# Substitutions in an antibody Fv against a HIT family protein

The target is a bacterial HIT family protein.

Target sequence: MSGPPDKQFMIDCIFCRIASGELEASWVFEGPSAIAFLDLSPINPGHTLVIPRRHVTSFADMDPAEAHALMEVAQRVARCLKATLPGCEGVTLSLADGEVAGQEVPHTHFHVIPRHTNDHFGWRRLGQRAERSDLDATADRIREQLRSL

Starting Fv, numbered sequentially along each chain: VH: QVQLQQSGPGLVKPSQTLSLTCGISGDSISSGVTLLNWLRQSPSRGLEWLGRTAADDPNNNDYAVSMKSRITINPDTSRNQFSLQLNSVTPEDTAVYYCARKSWNWDDPDDPMKDVWGRGTLVTVSS VL: QSVLTQPPSASGTPGQRVTISCSGSSSNIGDYAVNWYQQVPGKPPKLLIYYRGRRPSGVSDRFSGSKSGTSASLAISGLQSEDEADYYCEAWDDSLKAHVFGGGTKLTVL

Structure prediction before any mutation:
Amino acid sequence: MSGPPDKQFMIDCIFCRIASGELEASWVFEGPSAIAFLDLSPINPGHTLVIPRRHVTSFADMDPAEAHALMEVAQRVARCLKATLPGCEGVTLSLADGEVAGQEVPHTHFHVIPRHTNDHFGWRRLGQRAERSDLDATADRIREQLRSL
Amino acid sequence: QVQLQQSGPGLVKPSQTLSLTCGISGDSISSGVTLLNWLRQSPSRGLEWLGRTAADDPNNNDYAVSMKSRITINPDTSRNQFSLQLNSVTPEDTAVYYCARKSWNWDDPDDPMKDVWGRGTLVTVSS
Amino acid sequence: QSVLTQPPSASGTPGQRVTISCSGSSSNIGDYAVNWYQQVPGKPPKLLIYYRGRRPSGVSDRFSGSKSGTSASLAISGLQSEDEADYYCEAWDDSLKAHVFGGGTKLTVL
């Protein structure tokens, strides 16, 4: 038995208010299931947010069709940024799912960030090489859980 | 065509509860993204927004701060209608009361939002 | 008094262009879309303009809305006798946590 239906609109959510048009934003794209608009505090000029119209907090809980539509819009935005913005040589796509991962607004959103040489944005910590046996054990657990889904 | 039909008493005594109902014809109350509003209008106060609720979740609501302690808006999907309850009324609550439905259909790119109002109900609060 | 300020009246002759102003603050018009409503006597308000200057289906393109900073404007071009009505602006106000309306402008067509 699933829990309550996902909300179509959350009245006190700032992204829902943008999607409805109540809260102003600098719109980039408007589609039936996703929208895109500029971040108010951009990492670099052209930093765009891509959100679903439906209020879904966690990406892991998104309906697959919505998640596909969201990614399609993010890809289109990335292509346009590379074609249009002077000096844009690459794009970082980032999605934080959960507060610990850095999700600040509880409405799923992709960041589409235009990148330039020496723009000083990136990972704070580098990874460390892991042992093959530890990787294999972890992979086995993940595969088992995926099989049960 | 979506239409709203208001019903309820036109005279309410002070300290009682004002109860109004708004029926929806031509569409389901919960079709798409739908927000259900109550407003009122008087010569002294003009147009006032009282609150709104989502059609699919009455706990997903937003009431004017001045009204919060006295107001409840409830959808009733089985009857395709929604209601206003305003407690502890005074003569200052005398007004024409309106229900209004805002709904969005994002598959209609030229006109994605519909805003439909009831005809209004004059409610007089008097002894 | 009304959080949004409108002139109490406006007038024009058929064929003219008339504008109706709406003044607010950073807590409302500054960040939030301005809606415009027309109200003919004896009828409920009718939405004319909503977010990004859009018009609902059935509203003439003679009506247009704009905003700058904390002020908004409704323009009516090609004024007609049936445009005689009260006009209200409306926006969300984040300090009051409410939709707020202007006091209304009575438009007379001379």

Every structure and every effect on binding described here is computed, and none has been measured.

## L:Y32I

L:Y32, in CDR-L1, lies against E22 and L23 in a loop of the target. (H: and L: mark the binder's heavy and light chains; unprefixed residues are the target's.) What happens when this tyrosine becomes isoleucine?

Prediction: The substitution is predicted to be strongly deleterious, and the starting design remains the running best. Isoleucine only grazes E22, L23 and E24. A short, branched side chain probably cannot cover the surface that the flat ring does, so hydrophobicity alone seems insufficient.

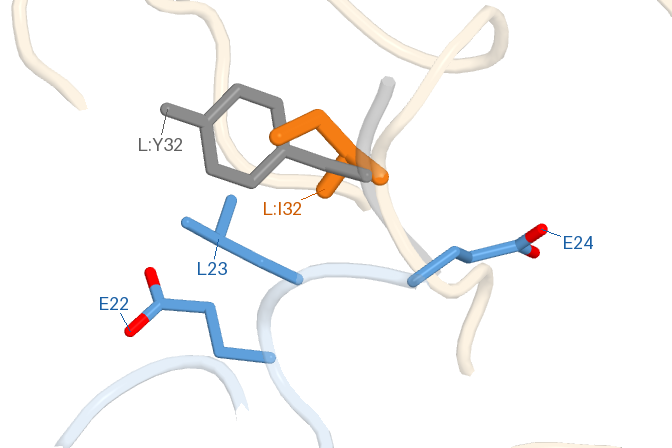
L:Y32I beside target E22, L23 and E24, with the old side chain in gray, the new one in orange and the target's residues in blue. Throughout, dashed lines are the polar contacts of just the one model drawn; the text follows the consensus of the predictions, so the two can differ.

## H:N60W

H:N60, in CDR-H2, hydrogen-bonds to the backbone of F9 and I11 and rests against M10 and I11. How does a large tryptophan fare in this partly hydrophobic setting?

Prediction: It ranks far lower than the running best, and the complex can no longer be modelled with confidence. Asparagine's small amide can both donate and accept hydrogen bonds, which suits an exposed backbone. Tryptophan likely cannot reproduce that pairing.

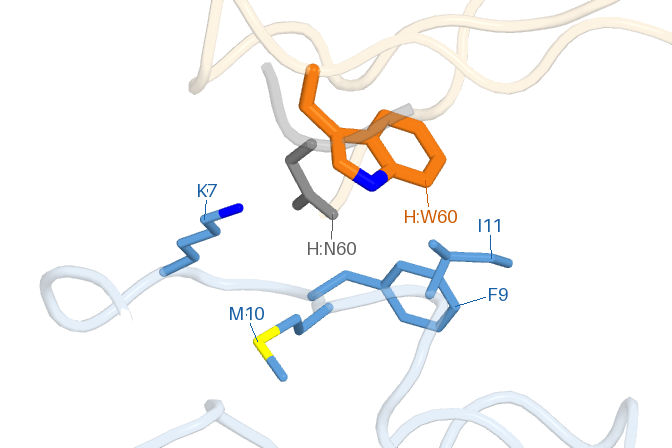
H:N60W with target K7, F9, M10 and I11.

## L:Y32R

Arginine now replaces L:Y32, the tyrosine that sits on E22 and L23. With the acidic E22 and E24 nearby, what does a positive charge do?

Prediction: The variant underperforms badly in silico, and no reliable binding arrangement emerges. Together with the isoleucine result, this suggests that the position depends on the ring's broad packing surface, which neither a branched hydrocarbon nor a flexible cation supplies.

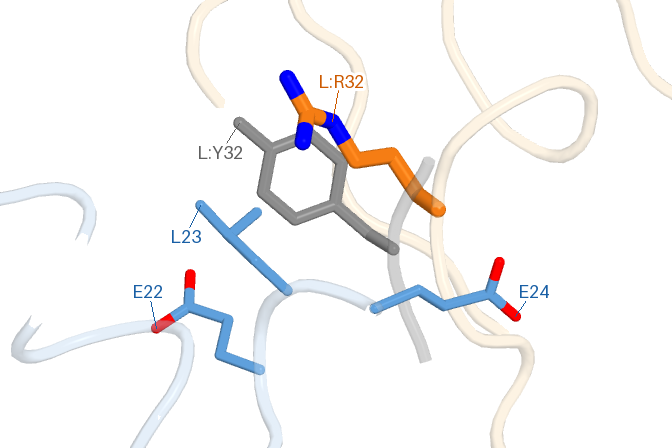
L:Y32R with target E22, L23 and E24.

## L:D31Y

L:D31, in CDR-L1, forms a hydrogen bond from its own backbone to that of E24. Given that the contact uses the main chain, what follows from changing the side chain to tyrosine?

Prediction: This is predicted to be very harmful, leaving the antibody's placement uncertain. The original contact does not explain the loss, since tyrosine has the same backbone atoms. Aspartate may help shape the loop, or the ring may be hard to accommodate.

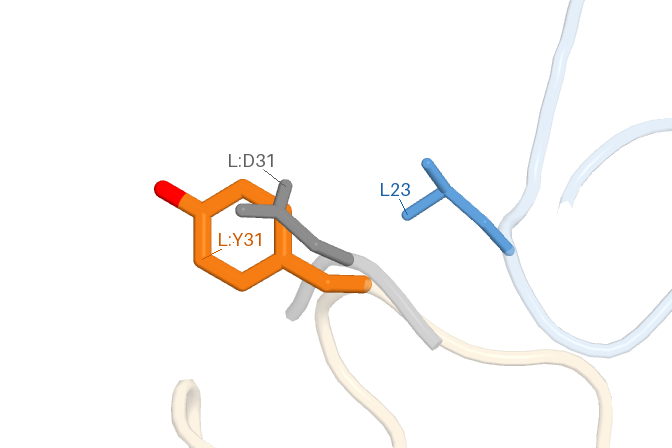
L:D31Y with target L23.

## L:R52Y

L:R52, in CDR-L2, leans on W27 and forms a salt bridge with E30, a strand residue. Tyrosine offers a ring to W27 but carries no charge. How does that trade work out?

Prediction: The variant ranks much worse than the running best and has no dependable modelled pose. Arginine can lie against an aromatic ring while pairing with a carboxylate. Tyrosine cannot form the salt bridge, a plausible cause of the drop.

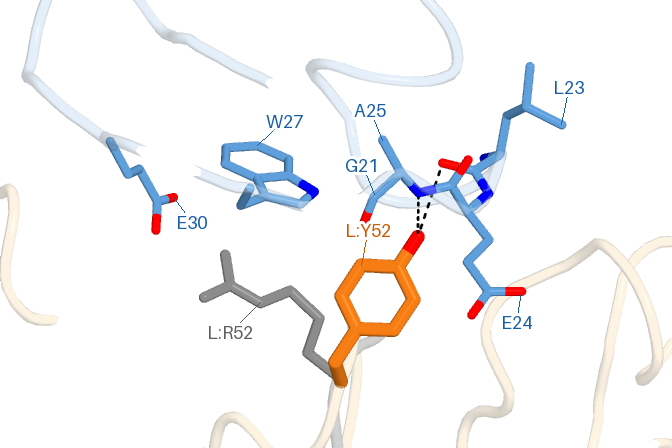
L:R52Y with target G21, L23, E24, A25, W27 and E30.

## H:N60I

Isoleucine is much closer to asparagine in size than tryptophan is. What does it do in place of H:N60, which bonds to the F9 and I11 backbone and touches M10 and I11?

Prediction: The substitution is predicted to be highly deleterious, and the docking is again unresolved. Since a modest hydrophobic residue fares poorly as well as a large one, bulk is unlikely to be the whole explanation. Both remove the amide, which points to its hydrogen bonds as the important feature.

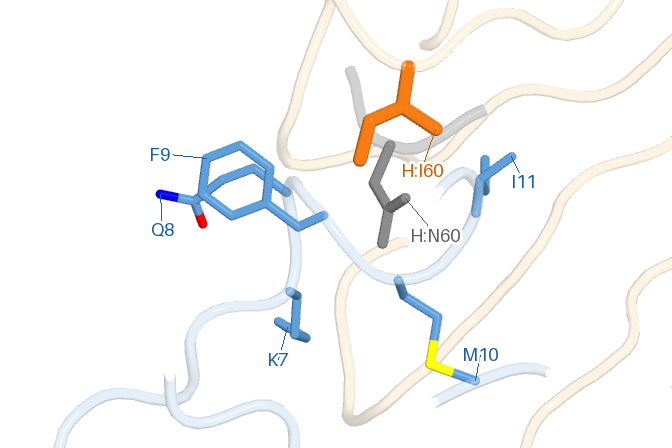
H:N60I with target K7, Q8, F9, M10 and I11.

## H:L35W

H:L35, in CDR-H1, nestles against the hydrophobic F9 and I11. Tryptophan keeps the nonpolar character and adds surface. What is the effect?

Prediction: The variant falls far below the running best in the ranking, with no trustworthy picture of the complex. Leucine probably fills the available space already, so a rigid double ring could crowd the target loop or neighboring antibody residues.

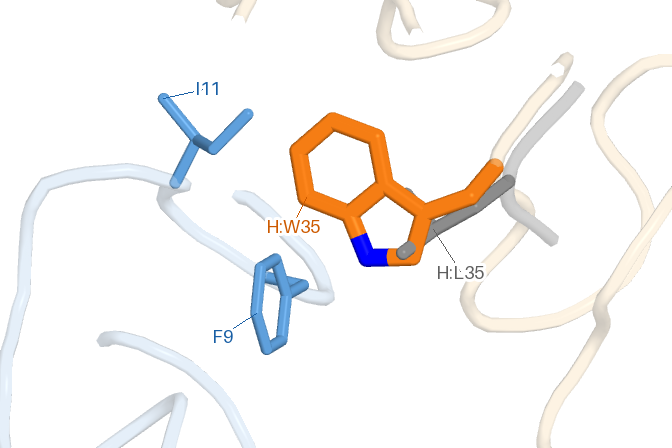
H:L35W with target F9 and I11.

## L:A33R

L:A33, in CDR-L1, shares a main-chain hydrogen bond with E22. What comes of extending its methyl group into an arginine, close to the target's glutamates?

Prediction: The variant ranks lower, though the loss is less severe than the earlier ones. In the model, arginine keeps the E22 bond, adds packing against G21 and E24, and forms a salt bridge with E24. These gains do not account for the outcome. Burying a long, charged side chain may cost more than it returns, especially as E24 already pairs with the framework residue L:K67 in the running best.

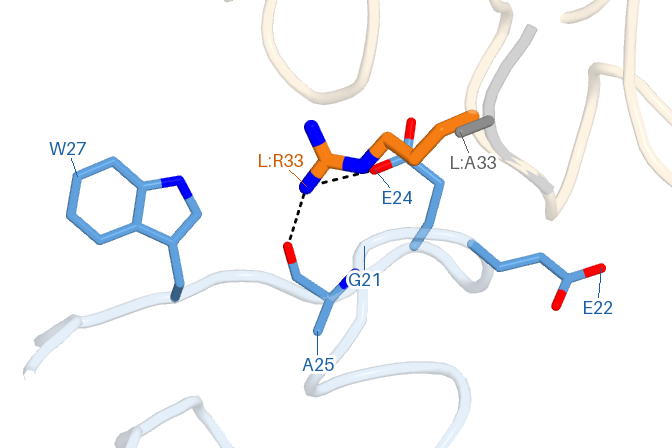
L:A33R with target G21, E22, E24, A25 and W27.

## H:W106Y

H:W106, in CDR-H3, rests on P32 and R53. Aromatic faces generally pair well with proline rings and arginine side chains. How does tyrosine compare with tryptophan here?

Prediction: Tyrosine is predicted to be very harmful, and the way the proteins meet becomes unclear. Its single ring may be too small to span P32 and R53 as the indole does.

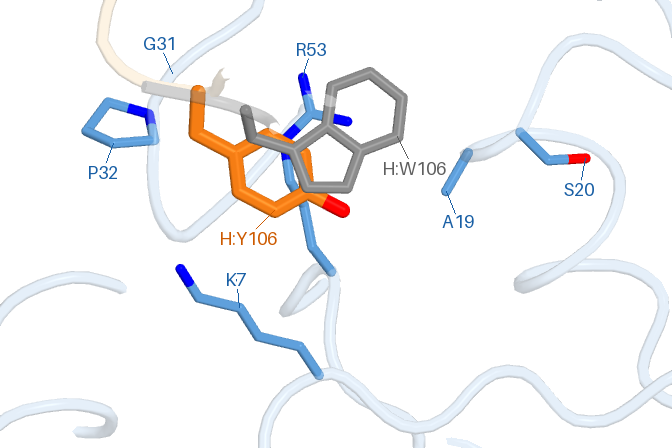
H:W106Y with target K7, A19, S20, G31, P32 and R53.

## H:W106F

Phenylalanine gives the same position a ring with no hydroxyl group. What happens when it takes over from H:W106 against P32 and R53?

Prediction: It too underperforms by a wide margin in silico, without a convincing bound structure. Tyrosine's hydroxyl is therefore unlikely to be the main problem. Both results fit a need for tryptophan's particular size and shape.

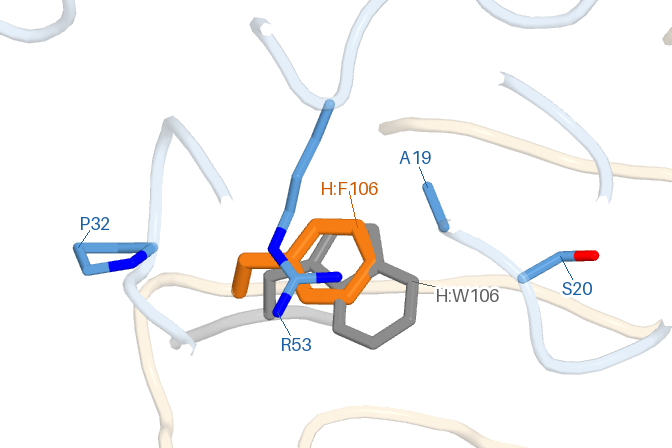
H:W106F with target A19, S20, P32 and R53.

## L:R52F

L:R52 touches W27 and pairs with E30. How does a purely hydrophobic phenylalanine do in its place?

Prediction: The variant ranks far worse, and its position on the target is indeterminate. Neither aromatic residue replaces arginine, which supports the inference that the charge facing E30 matters. The starting design is still the running best.

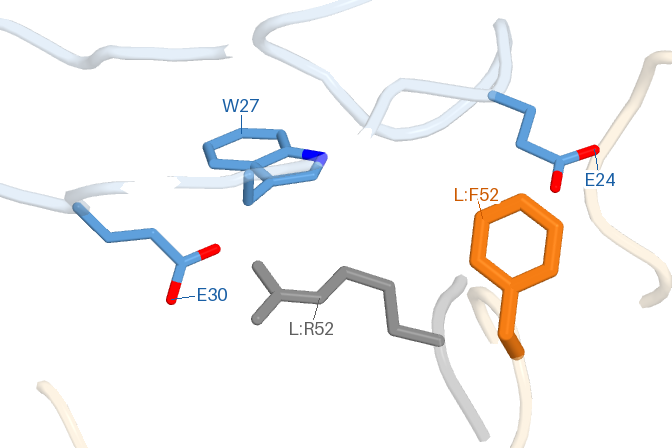
L:R52F with target E24, W27 and E30.

## L:P56Q

L:P56, in CDR-L2, makes no sustained contact with the target. What does exchanging this rigid proline for a polar glutamine do?

Prediction: The substitution is predicted to be beneficial, and it is carried forward in the new running best. Glutamine makes no lasting target contact either, so direct interactions do not explain the gain. Releasing proline's backbone constraint may let CDR-L2 settle more favorably.

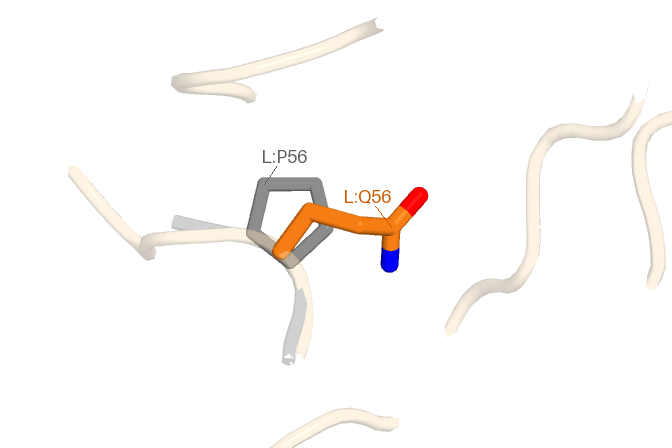
L:P56Q, with no target residue near enough to be drawn.

## H:W106D

In the running best, which includes L:P56Q, H:W106 lies against A19 and S20 in a helix as well as P32 and R53. Aspartate is small but could pair with the charge of R53. What results from that exchange?

Prediction: The variant ranks much lower, and no pose can be assigned with confidence, so tryptophan stays. Like tyrosine and phenylalanine, aspartate covers less surface. A possible ion pair apparently cannot compensate for the missing indole.

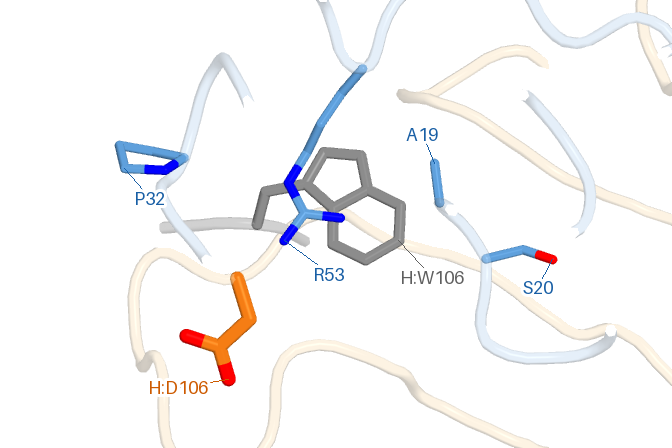
H:W106D, laid onto the earlier design's pose, with target A19, S20, P32 and R53.

## L:H99G

L:H99, in CDR-L3, hydrogen-bonds to E22. Glycine removes the side chain entirely. How does the running best respond?

Prediction: The variant outperforms it in silico and becomes the running best, keeping L:P56Q. Glycine has no persistent contact with the target, so the improvement comes despite a lost hydrogen bond. E22 still pairs with H:R52, which may make the histidine dispensable, and the extra room or flexibility could help nearby residues fit.

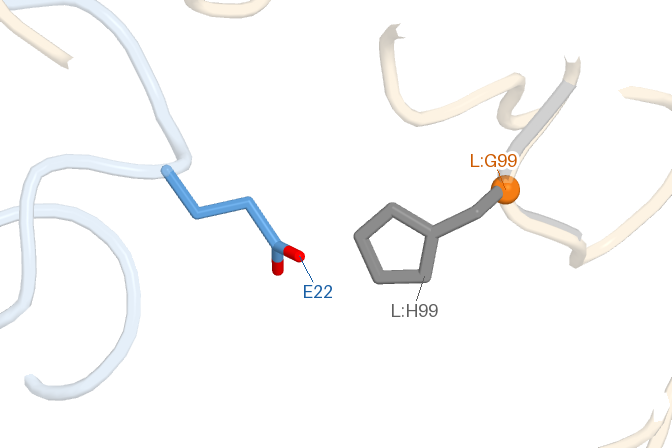
L:H99G with target E22.

## What this target wants from a binder

The best design overall carries L:P56Q and L:H99G. It ranks far higher than the starting design, and its interface is modelled with confidence.

Final Fv: VH: QVQLQQSGPGLVKPSQTLSLTCGISGDSISSGVTLLNWLRQSPSRGLEWLGRTAADDPNNNDYAVSMKSRITINPDTSRNQFSLQLNSVTPEDTAVYYCARKSWNWDDPDDPMKDVWGRGTLVTVSS VL: QSVLTQPPSASGTPGQRVTISCSGSSSNIGDYAVNWYQQVPGKPPKLLIYYRGRRQSGVSDRFSGSKSGTSASLAISGLQSEDEADYYCEAWDDSLKAGVFGGGTKLTVL

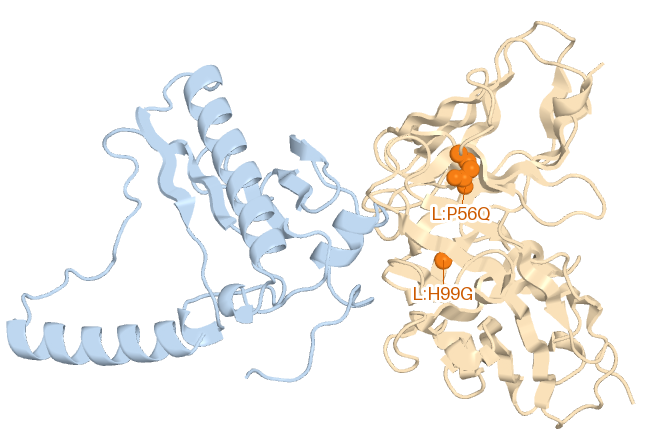
The whole final complex, with the target in pale blue, the binder in pale orange and the side chains that differ from the start as orange spheres.

The predictions favor keeping a close chemical match at the main contacts. The target loop around F9 and I11 suits a medium-sized hydrophobic residue at H:L35 and a backbone-bonding amide at H:N60. The patch around P32 and R53 prefers the full indole of H:W106. The E22–E24 loop favors the ring of L:Y32, flanked by the compact L:D31 and L:A33, while W27 and E30 are best served by the cationic L:R52.

Further modelled contacts support these, although no variant tests them. Salt bridges join H:D57 to K7, H:D62 to R17, H:R52 to E22, L:R54 to E30 and L:K67 to E24. Packing comes from H:V33 on Q8 and F9, H:W104 and L:Y51 around S20, and L:W92 on R17 and E22.

The predictions argue against enlarging the compact contact residues, replacing the key rings with smaller or nonaromatic groups, and giving up the amide at H:N60 or the charge at L:R52. They favor glutamine at L:56 and glycine at L:99, neither of which holds the target directly, so adding contacts and improving predicted binding need not go together.